A lone glutamate is the only charged residue in this site on a dinitrogenase iron-molybdenum cofactor biosynthesis domain-containing protein. It sits on a helix beside a patch of valines and alanines, with a glycine-rich loop nearby.

The target sequence: MKIAVSATASDLDALVDPRFGRAPYFIIVDPDSMQFETMENSSGSAPGGTGISVAQAIVGKGVQAVLTGSCGPNAYEVLSVAGVQIIAGVSGTVRDAILSFKQGKLASTPAPDVPPHFGRTDELTSGH

The starting design, a 68-residue minibinder: SMNFSPREFRRARAMAIVYIVFEANGIDIKKNKQLRRNYADMKKYYRYFKKEYPEEMAAYEKGEGDED

Folding the sequences together gives this model.
Amino acid sequence: MKIAVSATASDLDALVDPRFGRAPYFIIVDPDSMQFETMENSSGSAPGGTGISVAQAIVGKGVQAVLTGSCGPNAYEVLSVAGVQIIAGVSGTVRDAILSFKQGKLASTPAPDVPPHFGRTDELTSGH
Amino acid sequence: SMNFSPREFRRARAMAIVYIVFEANGIDIKKNKQLRRNYADMKKYYRYFKKEYPEEMAAYEKGEGDED
């Protein structure tokens, strides 16, 4: 089993990055062995779309879950279609996030994050 | 000019995008266990969104999708 964590740097003591598509790194880790690799997110500085290309790269790594700060609605749906569990609202170090995941303390994030005041469906219709 | 609920629309659109992005990168969707169960729906929604939103779908074919 492998999971991905959005990260501000390339090691387990880095902070979880608050942005799925713009995080400079993803830590791809087996939470049982703690063996990990680092995936650089070269898309994070690109002018084009980043959340979907990052989601594709993550799916290509064969991960079962993603831990991140926030995940936009397009990236969320792409990961969901691929059967990848999405856990948003994660903070602290990558290491602590992995430990919390192992302990069953983190729950899958339902529907994309929207402000509670702005979570009505009229904002989710096609923009054009 | 869609009959989808907003949630259904987002999911159908996501299926079309996944189809485009994986095909554009030479990844055989039918060989991926996480994706293959949705392959028929992905093709259906790709055809729909390519017809109805051709410029948006073309942007994903070029790697120019939405930002997160």

Every structure and effect described here comes from computational prediction, and none is measured.

At the start, binder helix 1 lies against the target's helices, with Arg10 pairing with that glutamate, Glu77, and Met15 and Val18 covering target Val81. The binder's C-terminal tail reaches toward target Gly49 and Asn74.

With Y53S, the binder is expected to bind about as tightly as before. Neither tyrosine nor serine at this loop position keeps a contact with the target. Binder Arg13 and Ile17 let go of target Asn74 and Ile52, at no evident cost, and the starting design remains the current lead.

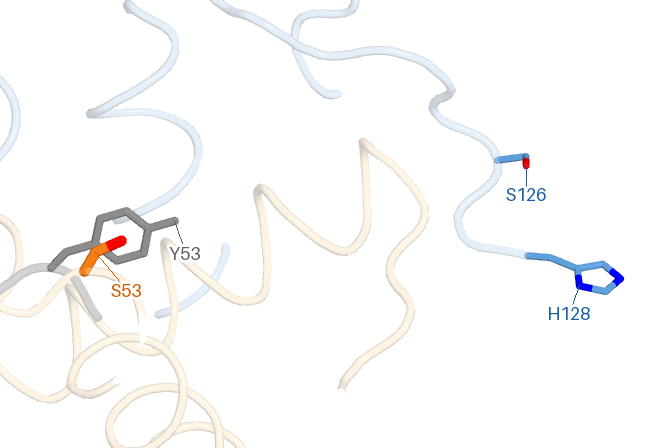
Y53S with target Ser126 and His128, showing the old side chain in gray, the new one in orange and target residues in blue. Each close-up shows one of several predicted models, with close polar atoms joined by dashes; some don't hold up in repeat predictions, and the text doesn't count them.

The mutant A14R/Q34N/E67S brings a predicted loss of affinity and is dropped. It has no reliable placement on the target, so only the old contacts guide us. Binder Gln34 and Glu67 merely graze the surface, whereas Ala14 sits against target Glu77. Arginine might seem a good partner for that acid, but it may lack room there, and either other swap could also contribute.

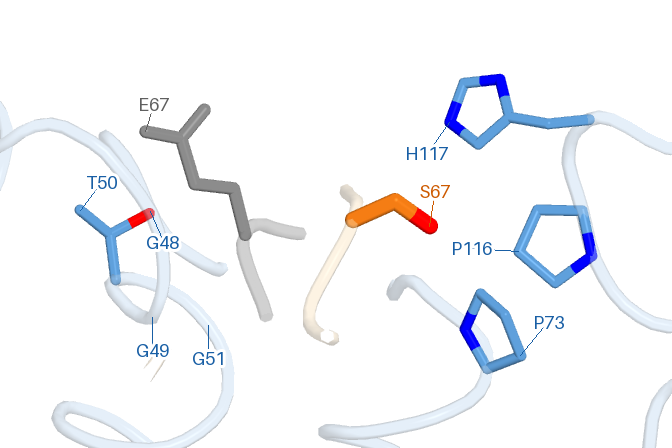
E67S with target Gly48 through Gly51 and Pro73.

Once R11K/E67D is made, the modelled interaction is essentially preserved. Binder Arg11, on helix 1, gives up its hydrogen bond to target Ser80, and the lysine only brushes Glu77 and Val81. In the tail, aspartate skims the target's glycine-rich loop just as glutamate does. The current lead stays.

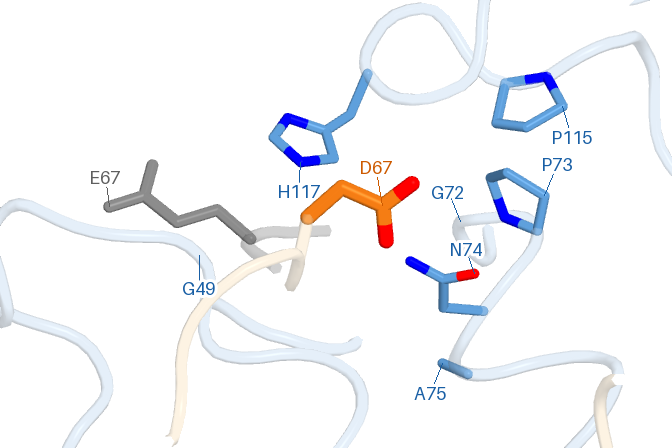
E67D with target Gly49 and Gly72 through Ala75.

Predicted affinity after R11L/E67Y is about unchanged, and neither swap is kept. Leucine also forfeits the bond to target Ser80, this time along with the positive charge, which suggests that neither matters much in this pose. The tyrosine in the tail finds only a glancing contact with target Gly49.

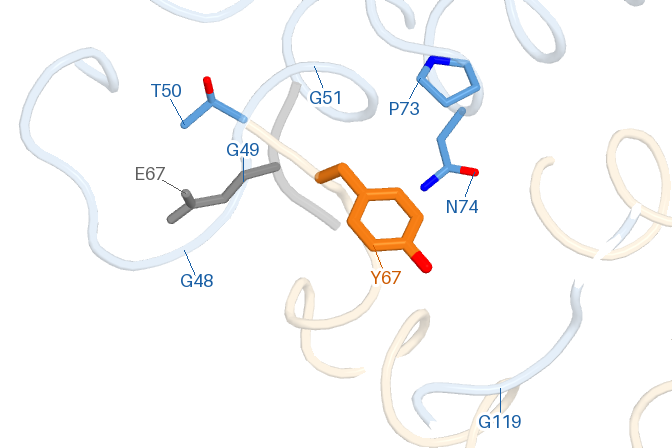
E67Y with target Gly48 through Gly51, Pro73 and Asn74.

With M15L, binding is expected to be about as tight as in the current lead. The pose moves, but leucine rests on target Val81 as methionine does, so either aliphatic side chain seems able to cover that valine from helix 1. The swap is not adopted here.

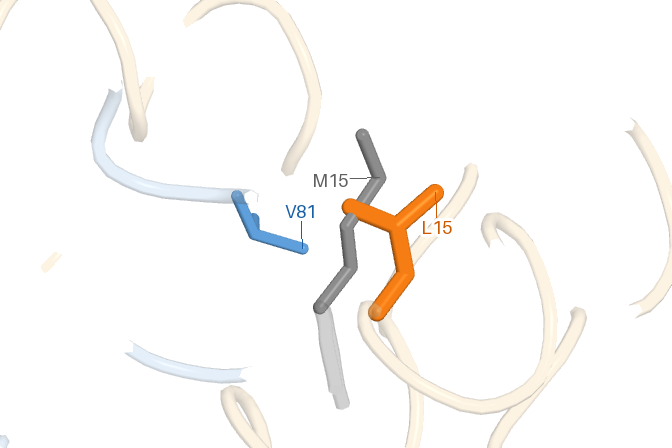
M15L with target Val81.

For R11E/M15Y/D68Y, the prediction points to weaker binding, and the mutant is set aside. Its pose is too uncertain to read. Binder Glu11 replaces the donor to target Ser80 and could repel target Glu77, while Tyr15 puts a rigid ring where methionine meets target Val81. The terminal Asp68 has only faint contacts to lose. The three effects cannot be separated.

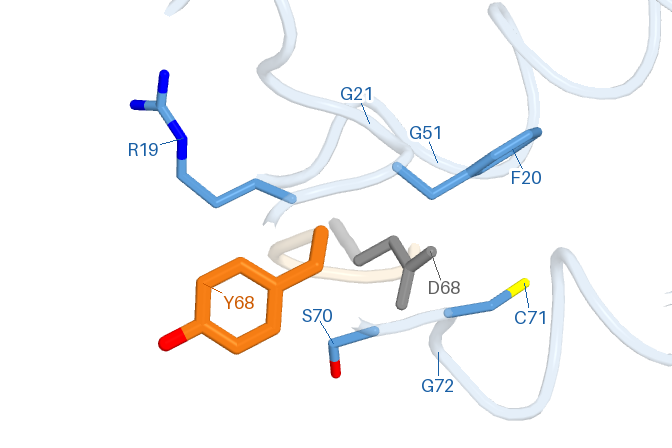
D68Y with target Arg19 through Gly21, Gly51 and Gly72.

Once A14Y/V18M is made, the computed interaction is badly undermined. In the current lead, which stays, binder Ala14 touches target Glu77, and Val18, a turn further along, lies on target Val78 and Val81. Both swaps enlarge the contact face of helix 1 and may hold it off the surface, though the mutant yields no trustworthy pose to confirm that.

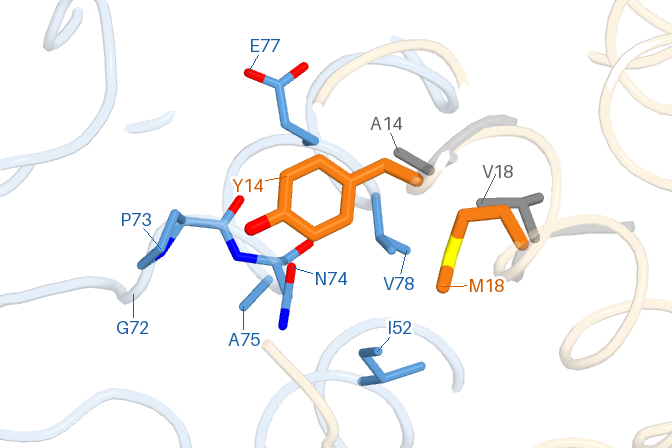
A14Y/V18M overlaid on the earlier pose, with target Ile52, Asn74, Glu77 and Val78.

Affinity after F9L is predicted to be much the same. Binder Phe9 is on helix 1 but has no lasting partner, and leucine just grazes target Arg120. The binder shifts and its Leu35 picks up target Val81, without a net benefit, so the starting design still leads.

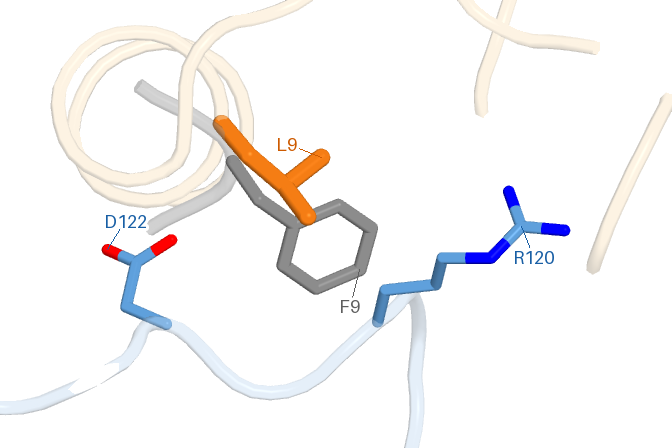
F9L with target Arg120 and Asp122, the old binder overlaid on the new pose.

With D66T, the binder is expected to bind far more tightly, and this mutant becomes the current lead. Locally it looks like a sacrifice: the tail aspartate hydrogen-bonds to target Asn74, whereas threonine only skims Gly49 and Ile52. But the binder resettles, bringing its Arg11 and Ala14 onto target Val81 and its Ile17 onto target Gln56. My inference is that the aspartate favors an arrangement in which helix 1 sits less snugly, so that giving up one hydrogen bond buys better packing elsewhere.

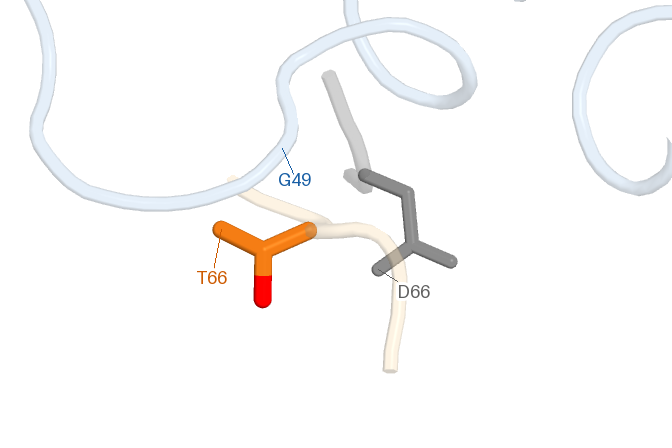
D66T with target Gly49, the old binder overlaid on the new pose.

The swap G63S carries a predicted affinity loss and is discarded. Binder Gly63, in the loop after helix 3, lightly touches target Ser53 and Gln56. Serine keeps no contact there, and the pose changes. Glycine can adopt backbone angles that other residues find costly, and the tail may need that freedom.

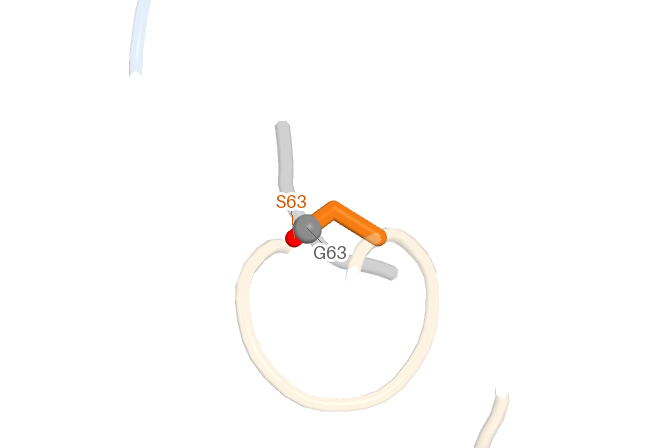
G63S, the old binder overlaid on the new pose, with no target residue near enough to draw.

Once R7L/N25R/G63Y is made, the modelled interaction is severely weakened, and no dependable pose emerges. In the current lead, binder Arg7 lies on target Val114, and Asn25 just reaches target Gly60. Losing binder Gly63 is a plausible cause, since even serine is unfavorable there, but the two helix 1 swaps may add to the damage. None is kept.

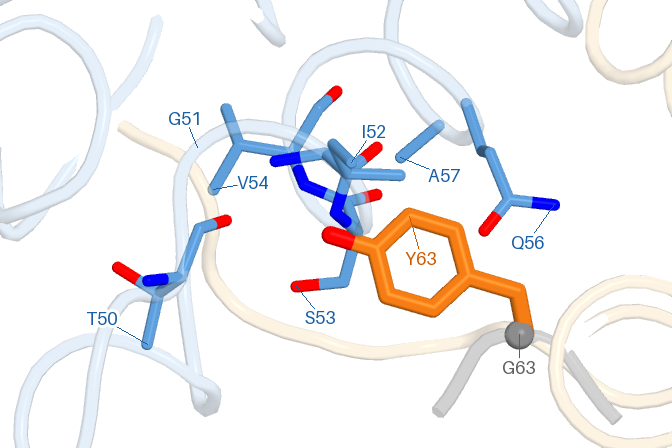
G63Y overlaid on the earlier pose, with target Ile52, Ser53, Gln56 and Ala57.

Computed affinity after M15L/K62R/E67G is improved, and all three swaps enter the current lead. Binder Leu15 stays on target Val81, and position 62, on helix 3, holds no contact as lysine or arginine. The visible change is in the tail. Where binder Glu67 simply leans on target Gly49, Gly67 makes main-chain hydrogen bonds with Gly49, Gly51 and Ile52. In the adjusted pose, binder Asp68 also meets target Gly49 and bonds to the backbones of Thr50 and Asn74, although binder Arg11 loses a salt bridge to target Glu77. A glycine-rich loop offers mostly backbone, and a glycine can approach it closely. That makes E67G the likeliest contributor, but it is not tested alone.

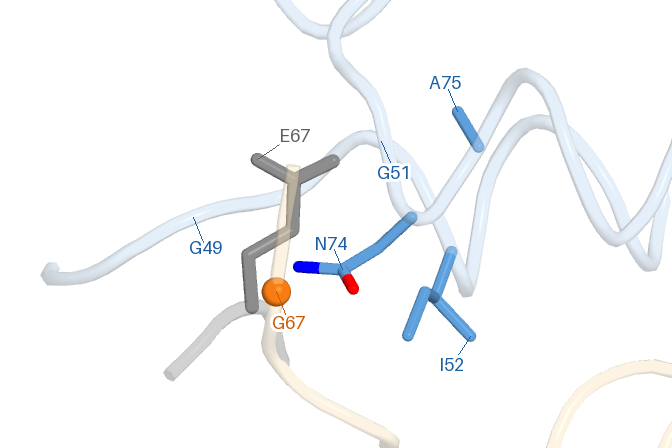
E67G with target Gly49, Gly51, Ile52, Asn74 and Ala75.

With L15F/I17R/D68A, the binder is expected to bind far less tightly. Binder Phe15 still covers target Val81, but Arg17 trades the isoleucine's packing on target Ile52, Gln56 and Val78 for a salt bridge to Glu77. Binder Ala68 loses the aspartate's bonds to target Thr50, Asn74 and Ala75. Helix 1 shifts, gaining contacts at Val21 and Phe22 while shedding others at Arg10, Arg13 and Ala14. The new ion pair apparently cannot repay the lost packing and loosened tail, and the current lead stands.

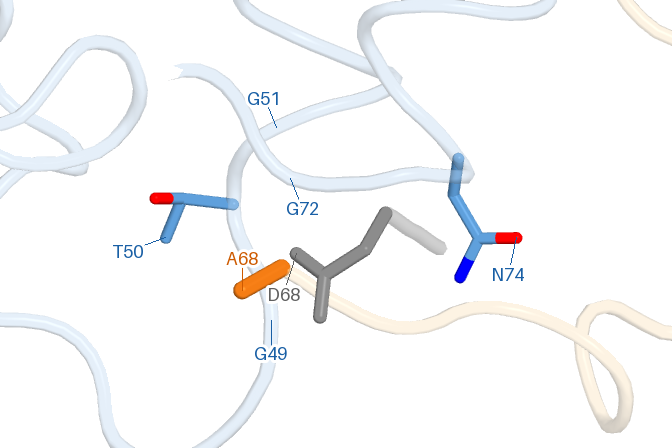
D68A with target Gly49 through Gly51, Gly72 and Asn74.

For R13K/A14V/N25D, a large affinity loss is predicted, and the mutant is rejected without a credible pose to inspect. In the current lead, binder Arg13 hydrogen-bonds to target Asn74, Asn25 grazes target Gly60, and Ala14 nestles among target Glu77, Val78 and Val81. Even valine may be too bulky for that niche, and it is a poorer helix former. Every mutant that enlarges Ala14 fares worse, though always with other swaps present.

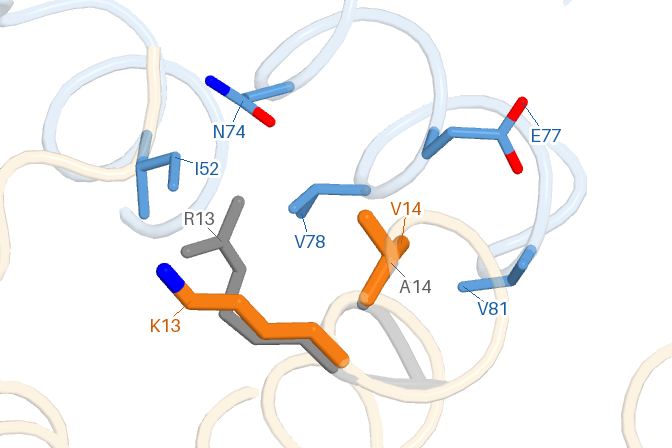
R13K/A14V overlaid on the earlier pose, with target Asn74, Glu77, Val78 and Val81.

Once F22A/I29A is made, the modelled interaction is strengthened, and the pair joins the current lead. Binder Phe22, on helix 1, covers target Val59 and Ala82, and alanine gives up both. Loop position 29 has no stable contact before or after. As the binder repositions, however, its Gln34 hydrogen-bonds to target Gln64 and the Val63 backbone, and its Asn38 to the backbone of target Val81. Perhaps removing bulk lets the loop and helix 2 settle closer, though I cannot assign that to either swap.

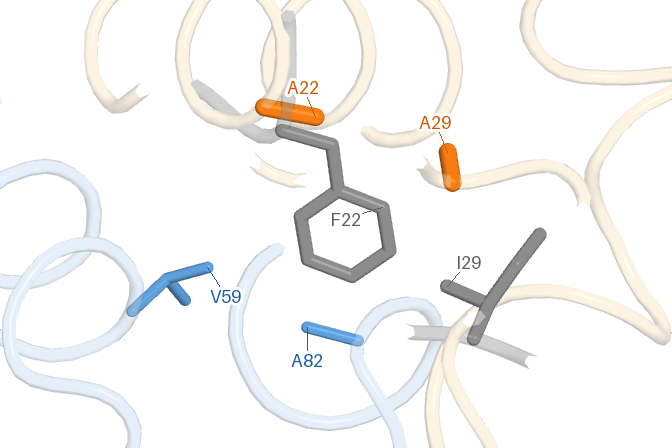
F22A/I29A with target Val59 and Ala82.

Predicted affinity after Q34E/N38S is reduced, so both amides stay. Binder Glu34 loses the glutamine's hydrogen bonds to target Val63, Gln64 and Ala82, and Ser38 no longer holds the target's Val81 backbone. A new main-chain bond from binder Asp68 to target Gly72 does not compensate. The likely chemistry is that backbone carbonyls need donors: a glutamate side chain offers none, and serine is probably too short.

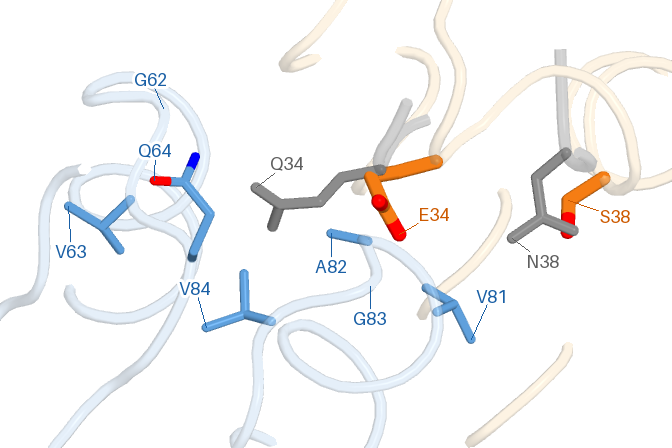
Q34E/N38S with target Val63, Gln64 and Val81 through Val84.

With L35K, binding is expected to be far weaker, and the leucine is retained. It sits in the binder's loop against target Ala82, whereas lysine finds no lasting partner. The pose slips, binder Asn25 leaves target Gly60, and binder Gln34 loses its bonds to target Val63 and Gln64. This single swap suggests that a small hydrophobic contact holds the neighboring polar ones in place.

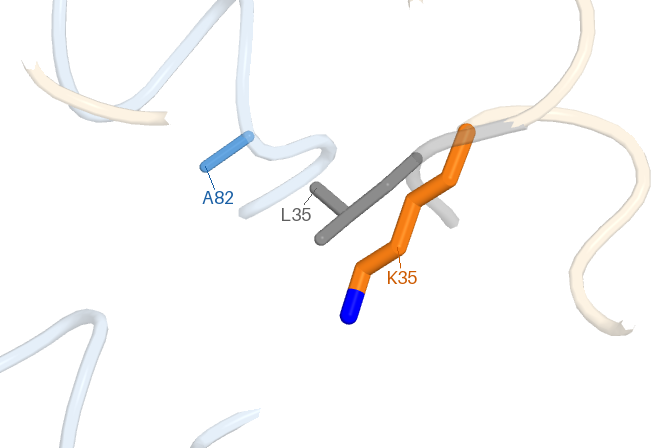
L35K with target Ala82, the old binder overlaid on the new pose.

The best design overall carries M15L/F22A/I29A/K62R/D66T/E67G. Its interface is modelled with confidence, and it is predicted to bind far better than the start.

Its sequence: SMNFSPREFRRARALAIVYIVAEANGIDAKKNKQLRRNYADMKKYYRYFKKEYPEEMAAYERGEGTGD

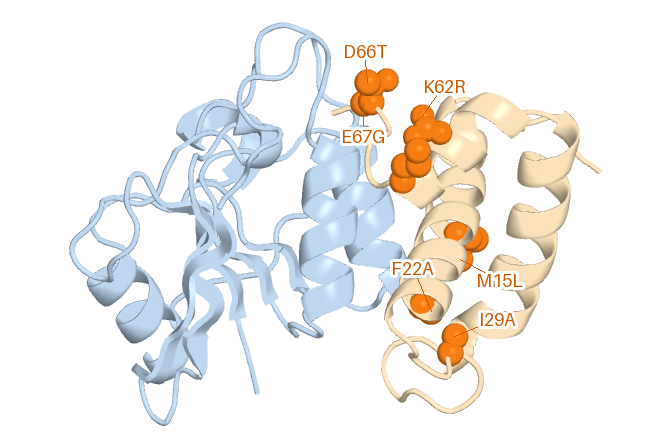
The final complex, with the target in pale blue, the binder in pale orange and side chains that differ from the start as orange spheres.

The predictions favor a helix with a compact, nonpolar face against target Ile52, Val78, Val81 and Ala82: alanine at binder position 14, with aliphatic side chains at 15, 17 and 18. At its edge, binder Arg7 forms a salt bridge with target Glu77, Arg10 lies against the same residue, and Arg13 bonds to target Asn74. Binder positions 9 and 53 tolerate the swaps tried, and 11 accepts lysine or leucine in the starting pose.

On either side of that helix, the favored contacts are largely with the target's backbone. One side calls for the binder's amide donors Gln34 and Asn38, supported by hydrophobic Leu35, with alanines at 22 and 29 preferred as a pair. The other calls for a tail with glycines at 63 and 67, threonine in place of aspartate at 66, and Asp68 at its end. The predictions argue most directly against lysine at 35 and serine at 63 and, from combined swaps only, against bulk at 14, charge at 17, and replacing Asp68 or the two amides.